Shaping an antibody Fv against a rubrerythrin diiron-binding protein

The starting design is an antibody Fv that sits with its light chain against the helices of a rubrerythrin diiron-binding domain-containing protein from an Aerophobetes bacterium. Every structure and binding verdict here comes from computation, with nothing measured.

Target sequence: MTEKEKLLLALKSALDLEEDFIVKLVPIYQSLVRFSELSEKEKKYVENILSIMESDSVEHKRIVESLIKKIKMEEKDGYQEDAL

Starting design: VH: DVQLQESGPSLVKPSQTLSLTCSVTGDSVTSDQWSWIRKFPGNRLEYMGFVRPSGGTYYNPSLKSRISITRDTSKNQYYLDLNSVTTEDTATYYCANTNFGYWGQGTLVTVSA VL: DIVLTQSPATLSVTPGNSVSLSCRASQSVFPFLHWYQQKSHESPRLLIKYDSYLESGIPSRFSGSGSGTDFTLSINSVETEDFGMYFCQQDRSKPYTFGGGTKLEIK

This is the structural model for those sequences.
Amino acid sequence: MTEKEKLLLALKSALDLEEDFIVKLVPIYQSLVRFSELSEKEKKYVENILSIMESDSVEHKRIVESLIKKIKMEEKDGYQEDAL
Amino acid sequence: DVQLQESGPSLVKPSQTLSLTCSVTGDSVTSDQWSWIRKFPGNRLEYMGFVRPSGGTYYNPSLKSRISITRDTSKNQYYLDLNSVTTEDTATYYCANTNFGYWGQGTLVTVSA
Amino acid sequence: DIVLTQSPATLSVTPGNSVSLSCRASQSVFPFLHWYQQKSHESPRLLIKYDSYLESGIPSRFSGSGSGTDFTLSINSVETEDFGMYFCQQDRSKPYTFGGGTKLEIK
């Protein structure tokens, strides 16, 4: 594999991690909190933290997607000093 | 040079477990992500799952937890187990690496009474 | 699941002419779209990875391009050894999926 291909694969793995967190883990943890023996105040606190973590993961996903596109497009143009 | 070869039975009865082996040469079974893919009659390909270098697995939800992929690092092999098979599991089964640059020859497995 | 729709199902071409094979994804997968060739009684052979990267050992008459959901495999000056099945495959999102294939036949 070329270095660009290795990097695209690694960034895809990072993207998969963020998606797994958003789609799979957050709902699991929300369910665990909802049916826990925590007080309603504690449930609200933890659910708010999960919401913040989910929002951060969505932003990380967007950043990684942007990097993937930049790396892919640089192949077509080669290295250009003023392009970035 | 990496080579993969599938082995196992060519005929399995309904309700039994289909068990296949992929023998890997030229690379370690722990150095790459190793996959199972099957091709149904009529040229439809299905990605079944993989095992990562870490030992972690991914399985296609369409297989409804009937699938297990394991490996044996001392033999440099990885395995497919598909339980509770039906005639709809009749296909050619391939093992392949992460980028699908290396494929086994494929082995036809027929599920029939 | 991301559905990959390949068209046409069968493409007849005279050797020496150029062709384009289409793969449309139900969601954006760029650049995680790959192309395979499968000849009768053979295993699939990787041609193009990540939309446009030619695999080592593949003739330069093969090329790939695409954006978002629409991808094209081009074969410039088709040779008799090129006939067979062509599949696209995405690994952007699980489950990873394949297209239904295009049969390229010599006419």

Binder residues carry H: for the heavy chain or L: for the light chain, and target residues have no prefix. Numbering is sequential along each chain.

L:Y50 and L:Y53 lie against E5 and L8, while L:F30, L:P31 and L:F32 cover a patch that includes K12, I68 and K72. Salt bridges join L:K49 to E5, L:D51 to K72, and L:R92 to E19 and E65. Each mutant is built on the running best and compared with it, beginning with this design.

L:K94, in CDR-L3, only grazes D20. Should L:K94H be considered a gain-of-binding mutant? No, it is predicted to lose a great deal of binding. No reliable pose emerges, and the faint original contact does not explain so large a loss.

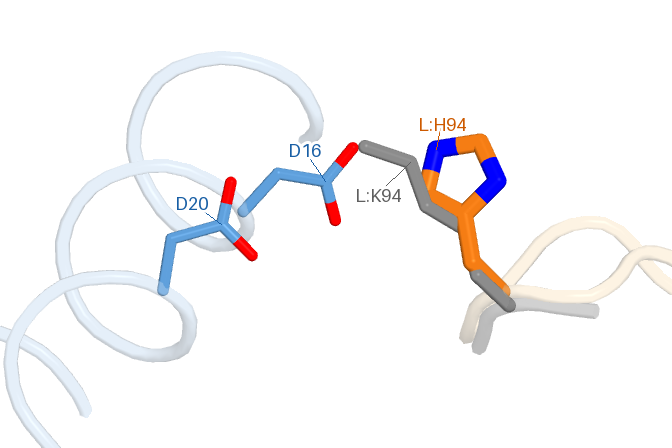
L:K94H near D16 and D20, with the old side chain gray, the new one orange and target residues blue. Throughout, dashed lines are the polar contacts of just the one model drawn; the text follows the consensus of the predictions, so the two can differ.

L:S52, in CDR-L2, hydrogen-bonds to K72. Does L:S52K give better affinity than the running best has? No, far poorer predicted affinity. The binder cannot be placed with confidence, plausibly because a positive charge now faces the target's lysine.

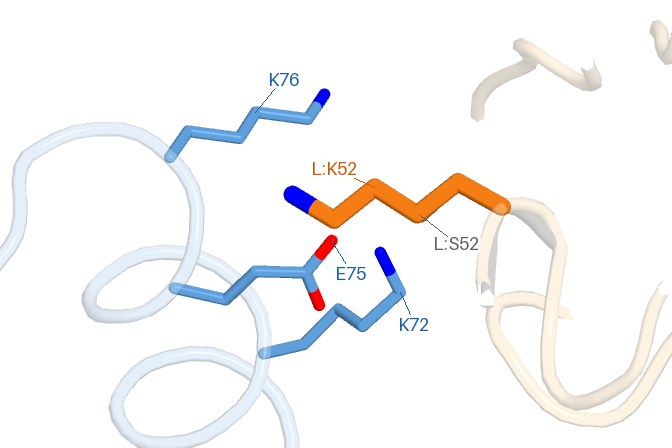
L:S52K beside K72, E75 and K76.

L:P31 rests on I68 and K72, L:Y50 on E5 and L8, and L:Y53 on E5, L8 and K72. With L:P31S, L:Y50S and L:Y53N, is binding tightened or loosened? Greatly loosened, by the look of the prediction, which finds no settled pose. Swapping rings for small polar groups probably strips away packing surface, though no single change can be blamed.

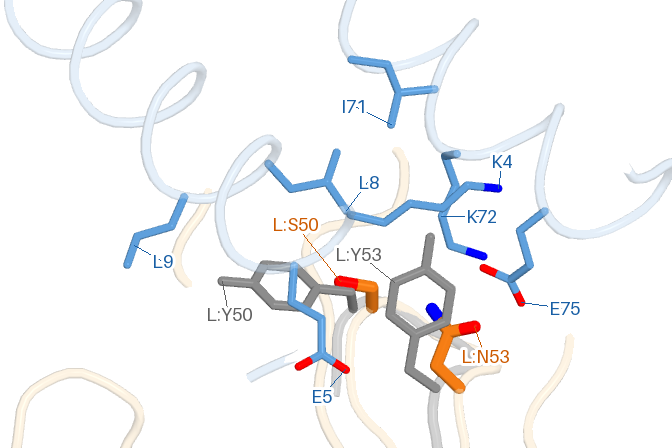
L:Y53N and L:Y50S near E5, L8 and K72.

The same tyrosines cover E5 and L8, while L:Y96 in CDR-L3 hydrogen-bonds to K12. Does binding rise after L:Y50D, L:Y53Q and L:Y96I? No, computed binding falls steeply, and the pose is uncertain. Isoleucine cannot make the side-chain bond to K12, and aspartate may be repelled by E5.

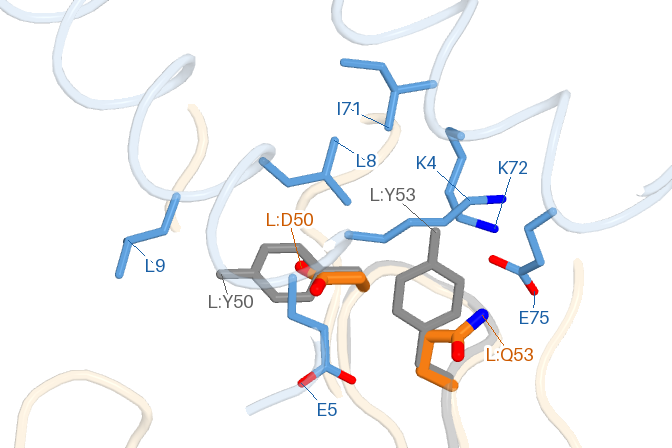
L:Y53Q and L:Y50D near E5, L8 and K72.

L:S52 offers K72 a small hydrogen-bonding partner. Is binding better after L:S52P, or not? It is predicted to be much worse, with no dependable pose. Proline removes the hydroxyl and constrains the backbone, either of which could upset this loop.

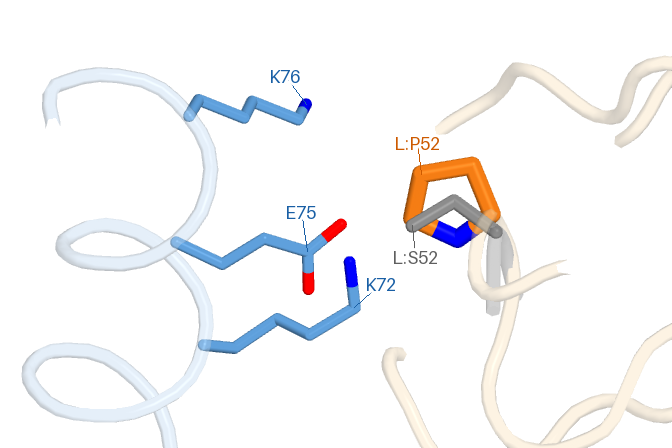
L:S52P beside K72, E75 and K76.

H:F100, in CDR-H3, has no lasting contact with the target. How does H:F100Y rate: helps, hurts, or neutral? It helps predicted binding, and this mutant replaces the starting design as the running best. The tyrosine lies against M1 and neighbouring H:N99 reaches L9, although L:K49 loses its salt bridge to E5. The added hydroxyl may suit a partly exposed edge while preserving the ring for packing.

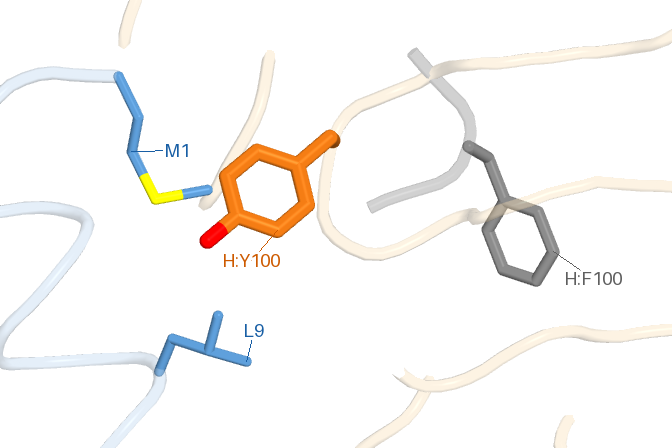
H:F100Y with M1 and L9.

In the new running best, L:F30 touches K72 and M73, L:F32 touches K12 and I68, and L:K94 forms a salt bridge with D20. Should L:F30I, L:F32W and L:K94H together be considered a gain of binding? No, the modelled loss is large, and no pose is convincing. Reshaping CDR-L1 while giving up a salt bridge may be responsible, but the effects cannot be separated.

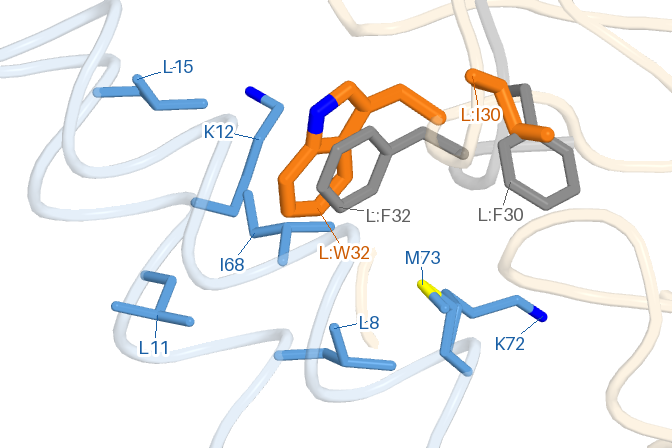
L:F32W and L:F30I among K12, I68, K72 and M73.

H:N99 touches L9, L:Y50 covers E5 and L8, and L:R92 rests on L15 and pairs with E19 and E65, close to positive K61. Do H:N99K, L:Y50H and L:R92S give better affinity than the running best has? No, poorer predicted affinity. The binder sits differently: H:K99 pairs with E19 and touches V23 near K61, L:H50 meets P27, and L:S92 holds nothing steadily. The new lysine may take over the arginine's acidic partner at the cost of the earlier fit.

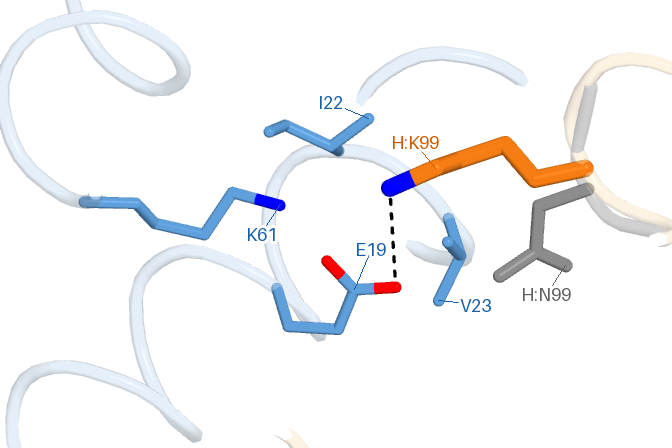
H:N99K with E19, V23 and K61.

H:G56 in CDR-H2 has no stable contact, L:E55 in CDR-L2 sits near the similarly charged E5, and L:K94 pairs with D20. With H:G56I, L:E55Q and L:K94H, is binding tightened or loosened? Tightened, according to the prediction, and all three changes are carried forward.

H:I56 lies against D20 and K24, and L:Q55 hydrogen-bonds to E5, probably relieving repulsion. L:H94 only brushes E19, and L:R92 loses its bridge to that residue, but H:R52 now bridges to D16 and touches D20. This heavy-chain foothold may explain why L:K94H, damaging alone in the starting design, is tolerated here.

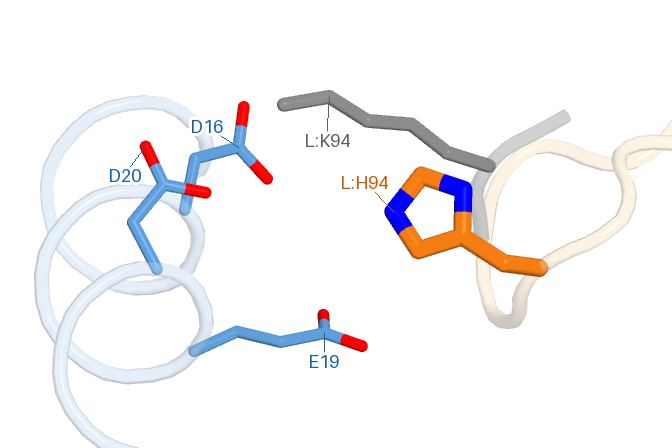
L:K94H near D16, E19 and D20.

L:P31 touches I68 and K72, L:S52 hydrogen-bonds to K72, and L:Y53 covers E5 and L8 while bonding to E75. Does binding rise after L:P31V, L:S52D and L:Y53H? Yes, predicted binding rises, making this the running best.

L:V31 touches K72, L:D52 forms a salt bridge with it, and L:H53 hydrogen-bonds to both K72 and E75 while still covering E5 and L8. L:F30 shifts from K72 to E65, I68 and K69, and L:F32 leaves I68. Better polar partners for K72 plausibly outweigh having aspartate near E75, though no change is tested alone.

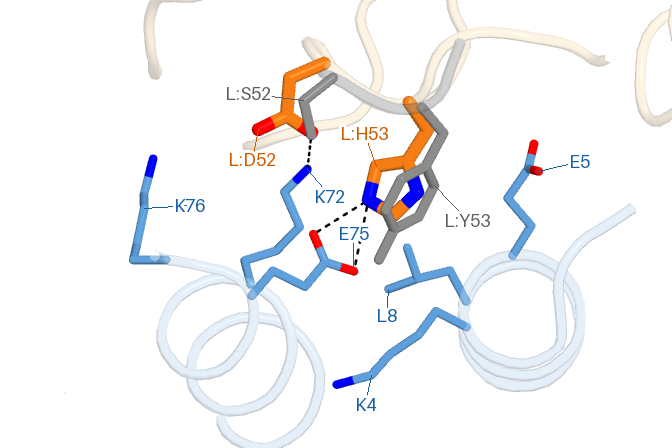
L:Y53H and L:S52D with E5, L8, K72 and E75.

L:F30 now spans E65, I68 and K69. Is binding better after L:F30W, or not? It is expected to be worse. Tryptophan keeps only E65, suggesting that the larger ring fits this helical surface poorly. A hydrogen bond gained between L:Y96 and K12 does not make up the difference.

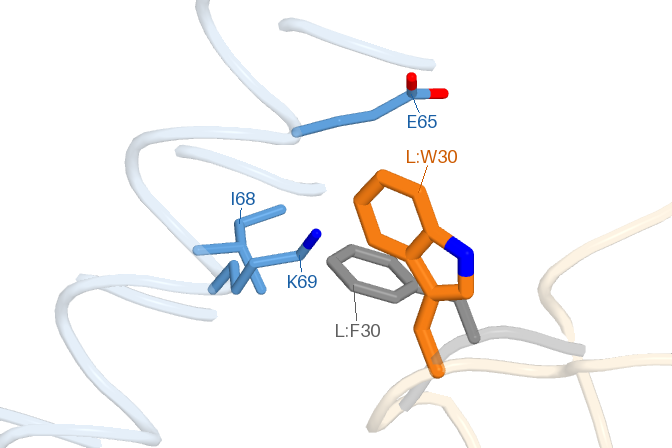
L:F30W with E65, I68 and K69.

L:S93, in CDR-L3, makes no persistent contact. Does L:S93K help, hurt, or stay neutral? It is neutral for predicted binding and is not kept. Lysine finds no steady partner either, which probably explains why it matters so little.

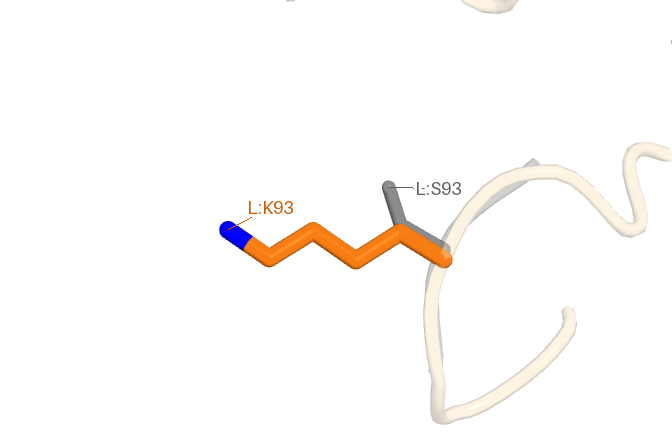
L:S93K, with no target residue close enough to draw.

H:R52 bridges to D16 and D20, H:I56 rests on D20 and K24, and L:D52 pairs with K72. Should the mutant with H:R52K, H:I56D and L:D52W be considered a gain of binding? No, it loses heavily in the prediction. H:K52 bridges only to D20, H:D56 disengages, and the H:T57 backbone loses its bond to K24. L:W52 packs against L8, I71, K72 and E75, and L:D51 takes up a bridge to K72. These gains apparently cannot offset the loosened CDR-H2, where D20 may repel the new aspartate.

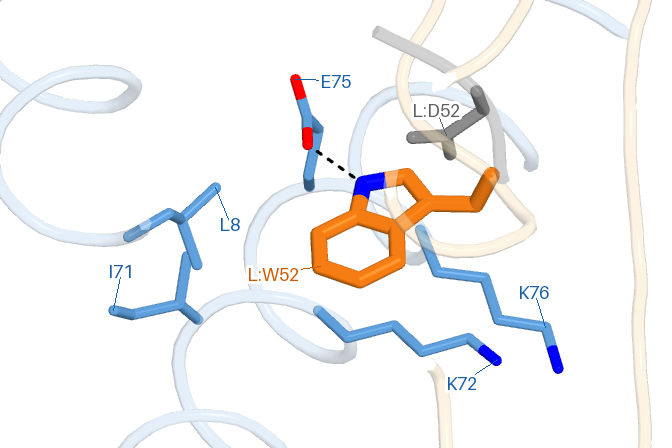
L:D52W among L8, I71, K72 and E75.

L:F30 covers E65, I68 and K69, L:F32 covers K12 and L15, and L:S93 remains free. Do L:F30I, L:F32W and L:S93K give better affinity than the running best has? No, poorer computed affinity. L:I30 loses I68, which L:W32 and L:V31 pick up, and L:H53 slips off L8. Since L:S93K is neutral alone, the reshaped CDR-L1 is the likelier cause.

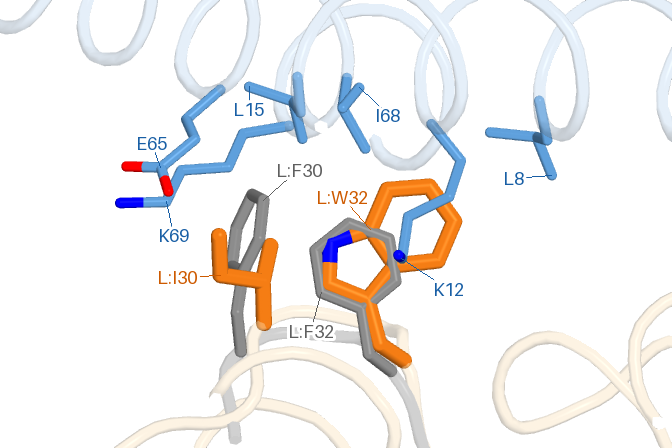
L:F32W and L:F30I with K12, L15, E65, I68 and K69.

H:R52 pairs with D16 and D20, L:V31 touches K72, and L:H94 has no regular partner. With H:R52H, L:V31D and L:H94N, is binding tightened or loosened? Much loosened, as modelled, with no trustworthy pose. Histidine, shorter and mostly uncharged, probably cannot replace the arginine's salt bridges, though the other changes may contribute.

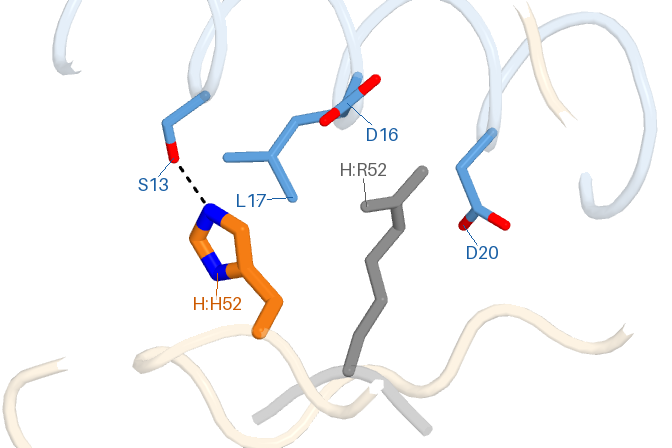
H:R52H near D16 and D20.

H:R52 holds the same aspartates, H:Y100 covers M1 and L9, and L:H53 touches E5 and L8 while bonding to K72 and E75. Does binding rise after H:R52Y, H:Y100L and L:H53F? No, predicted binding falls sharply. H:Y52 and H:L100 merely skim the old partners, H:I56 and H:Y58 lose their hold on D20, and L:F53 lies on K4 and E5 without the hydrogen bonds. The loss is probably shared between the chains.

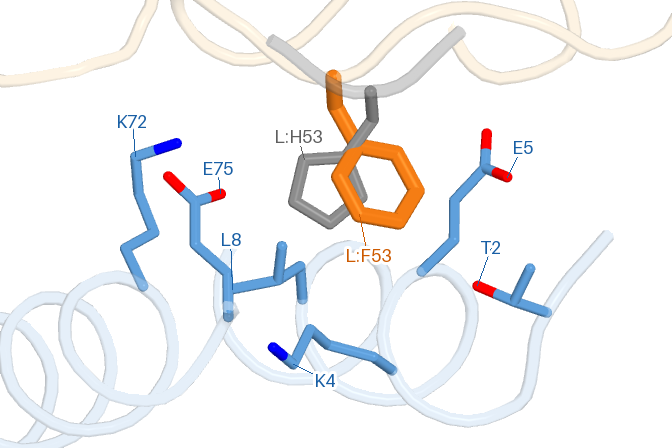
L:H53F with K4, E5, K72 and E75.

The best design overall carries H:G56I, H:F100Y, L:P31V, L:S52D, L:Y53H, L:E55Q and L:K94H. It is predicted to bind far better than the start, with moderate confidence in the modelled interface.

Final design: VH: DVQLQESGPSLVKPSQTLSLTCSVTGDSVTSDQWSWIRKFPGNRLEYMGFVRPSGITYYNPSLKSRISITRDTSKNQYYLDLNSVTTEDTATYYCANTNYGYWGQGTLVTVSA VL: DIVLTQSPATLSVTPGNSVSLSCRASQSVFVFLHWYQQKSHESPRLLIKYDDHLQSGIPSRFSGSGSGTDFTLSINSVETEDFGMYFCQQDRSHPYTFGGGTKLEIK

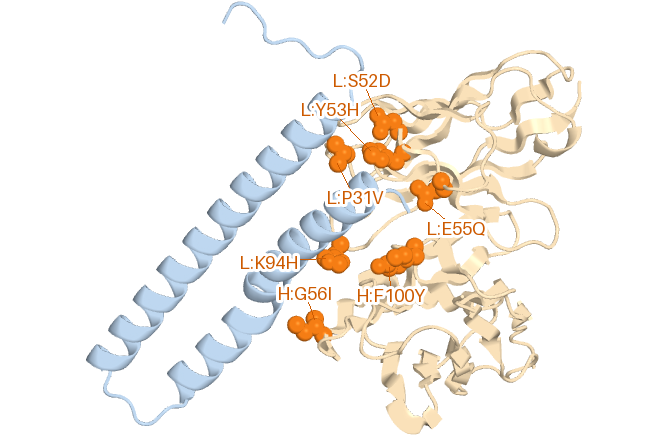
The final complex, with the target pale blue, the binder pale orange and side chains that differ from the start as orange spheres.

The predictions favor a binder that engages this target with both chains. On the heavy chain, they favor a long, positive H:R52 for D16 and D20, a hydrophobic H:I56 against D20 and K24, and an aromatic H:Y100 over M1 and L9. On the light chain, they favor an acidic L:D52 and a polar ring at L:H53 around K72, a neutral L:Q55 beside E5, and a positive L:R92 for E65. The rings of L:F30, L:F32 and L:Y50 cover I68, L15 and L8, respectively. Among the gains only H:F100Y is isolated, so the others are best treated as combinations.

The predictions disfavor lysine or proline at L:52 and tryptophan at L:30. They also go against combinations that replace H:R52, put isoleucine and tryptophan in place of the CDR-L1 phenylalanines, or trade the CDR-L2 rings for smaller polar side chains.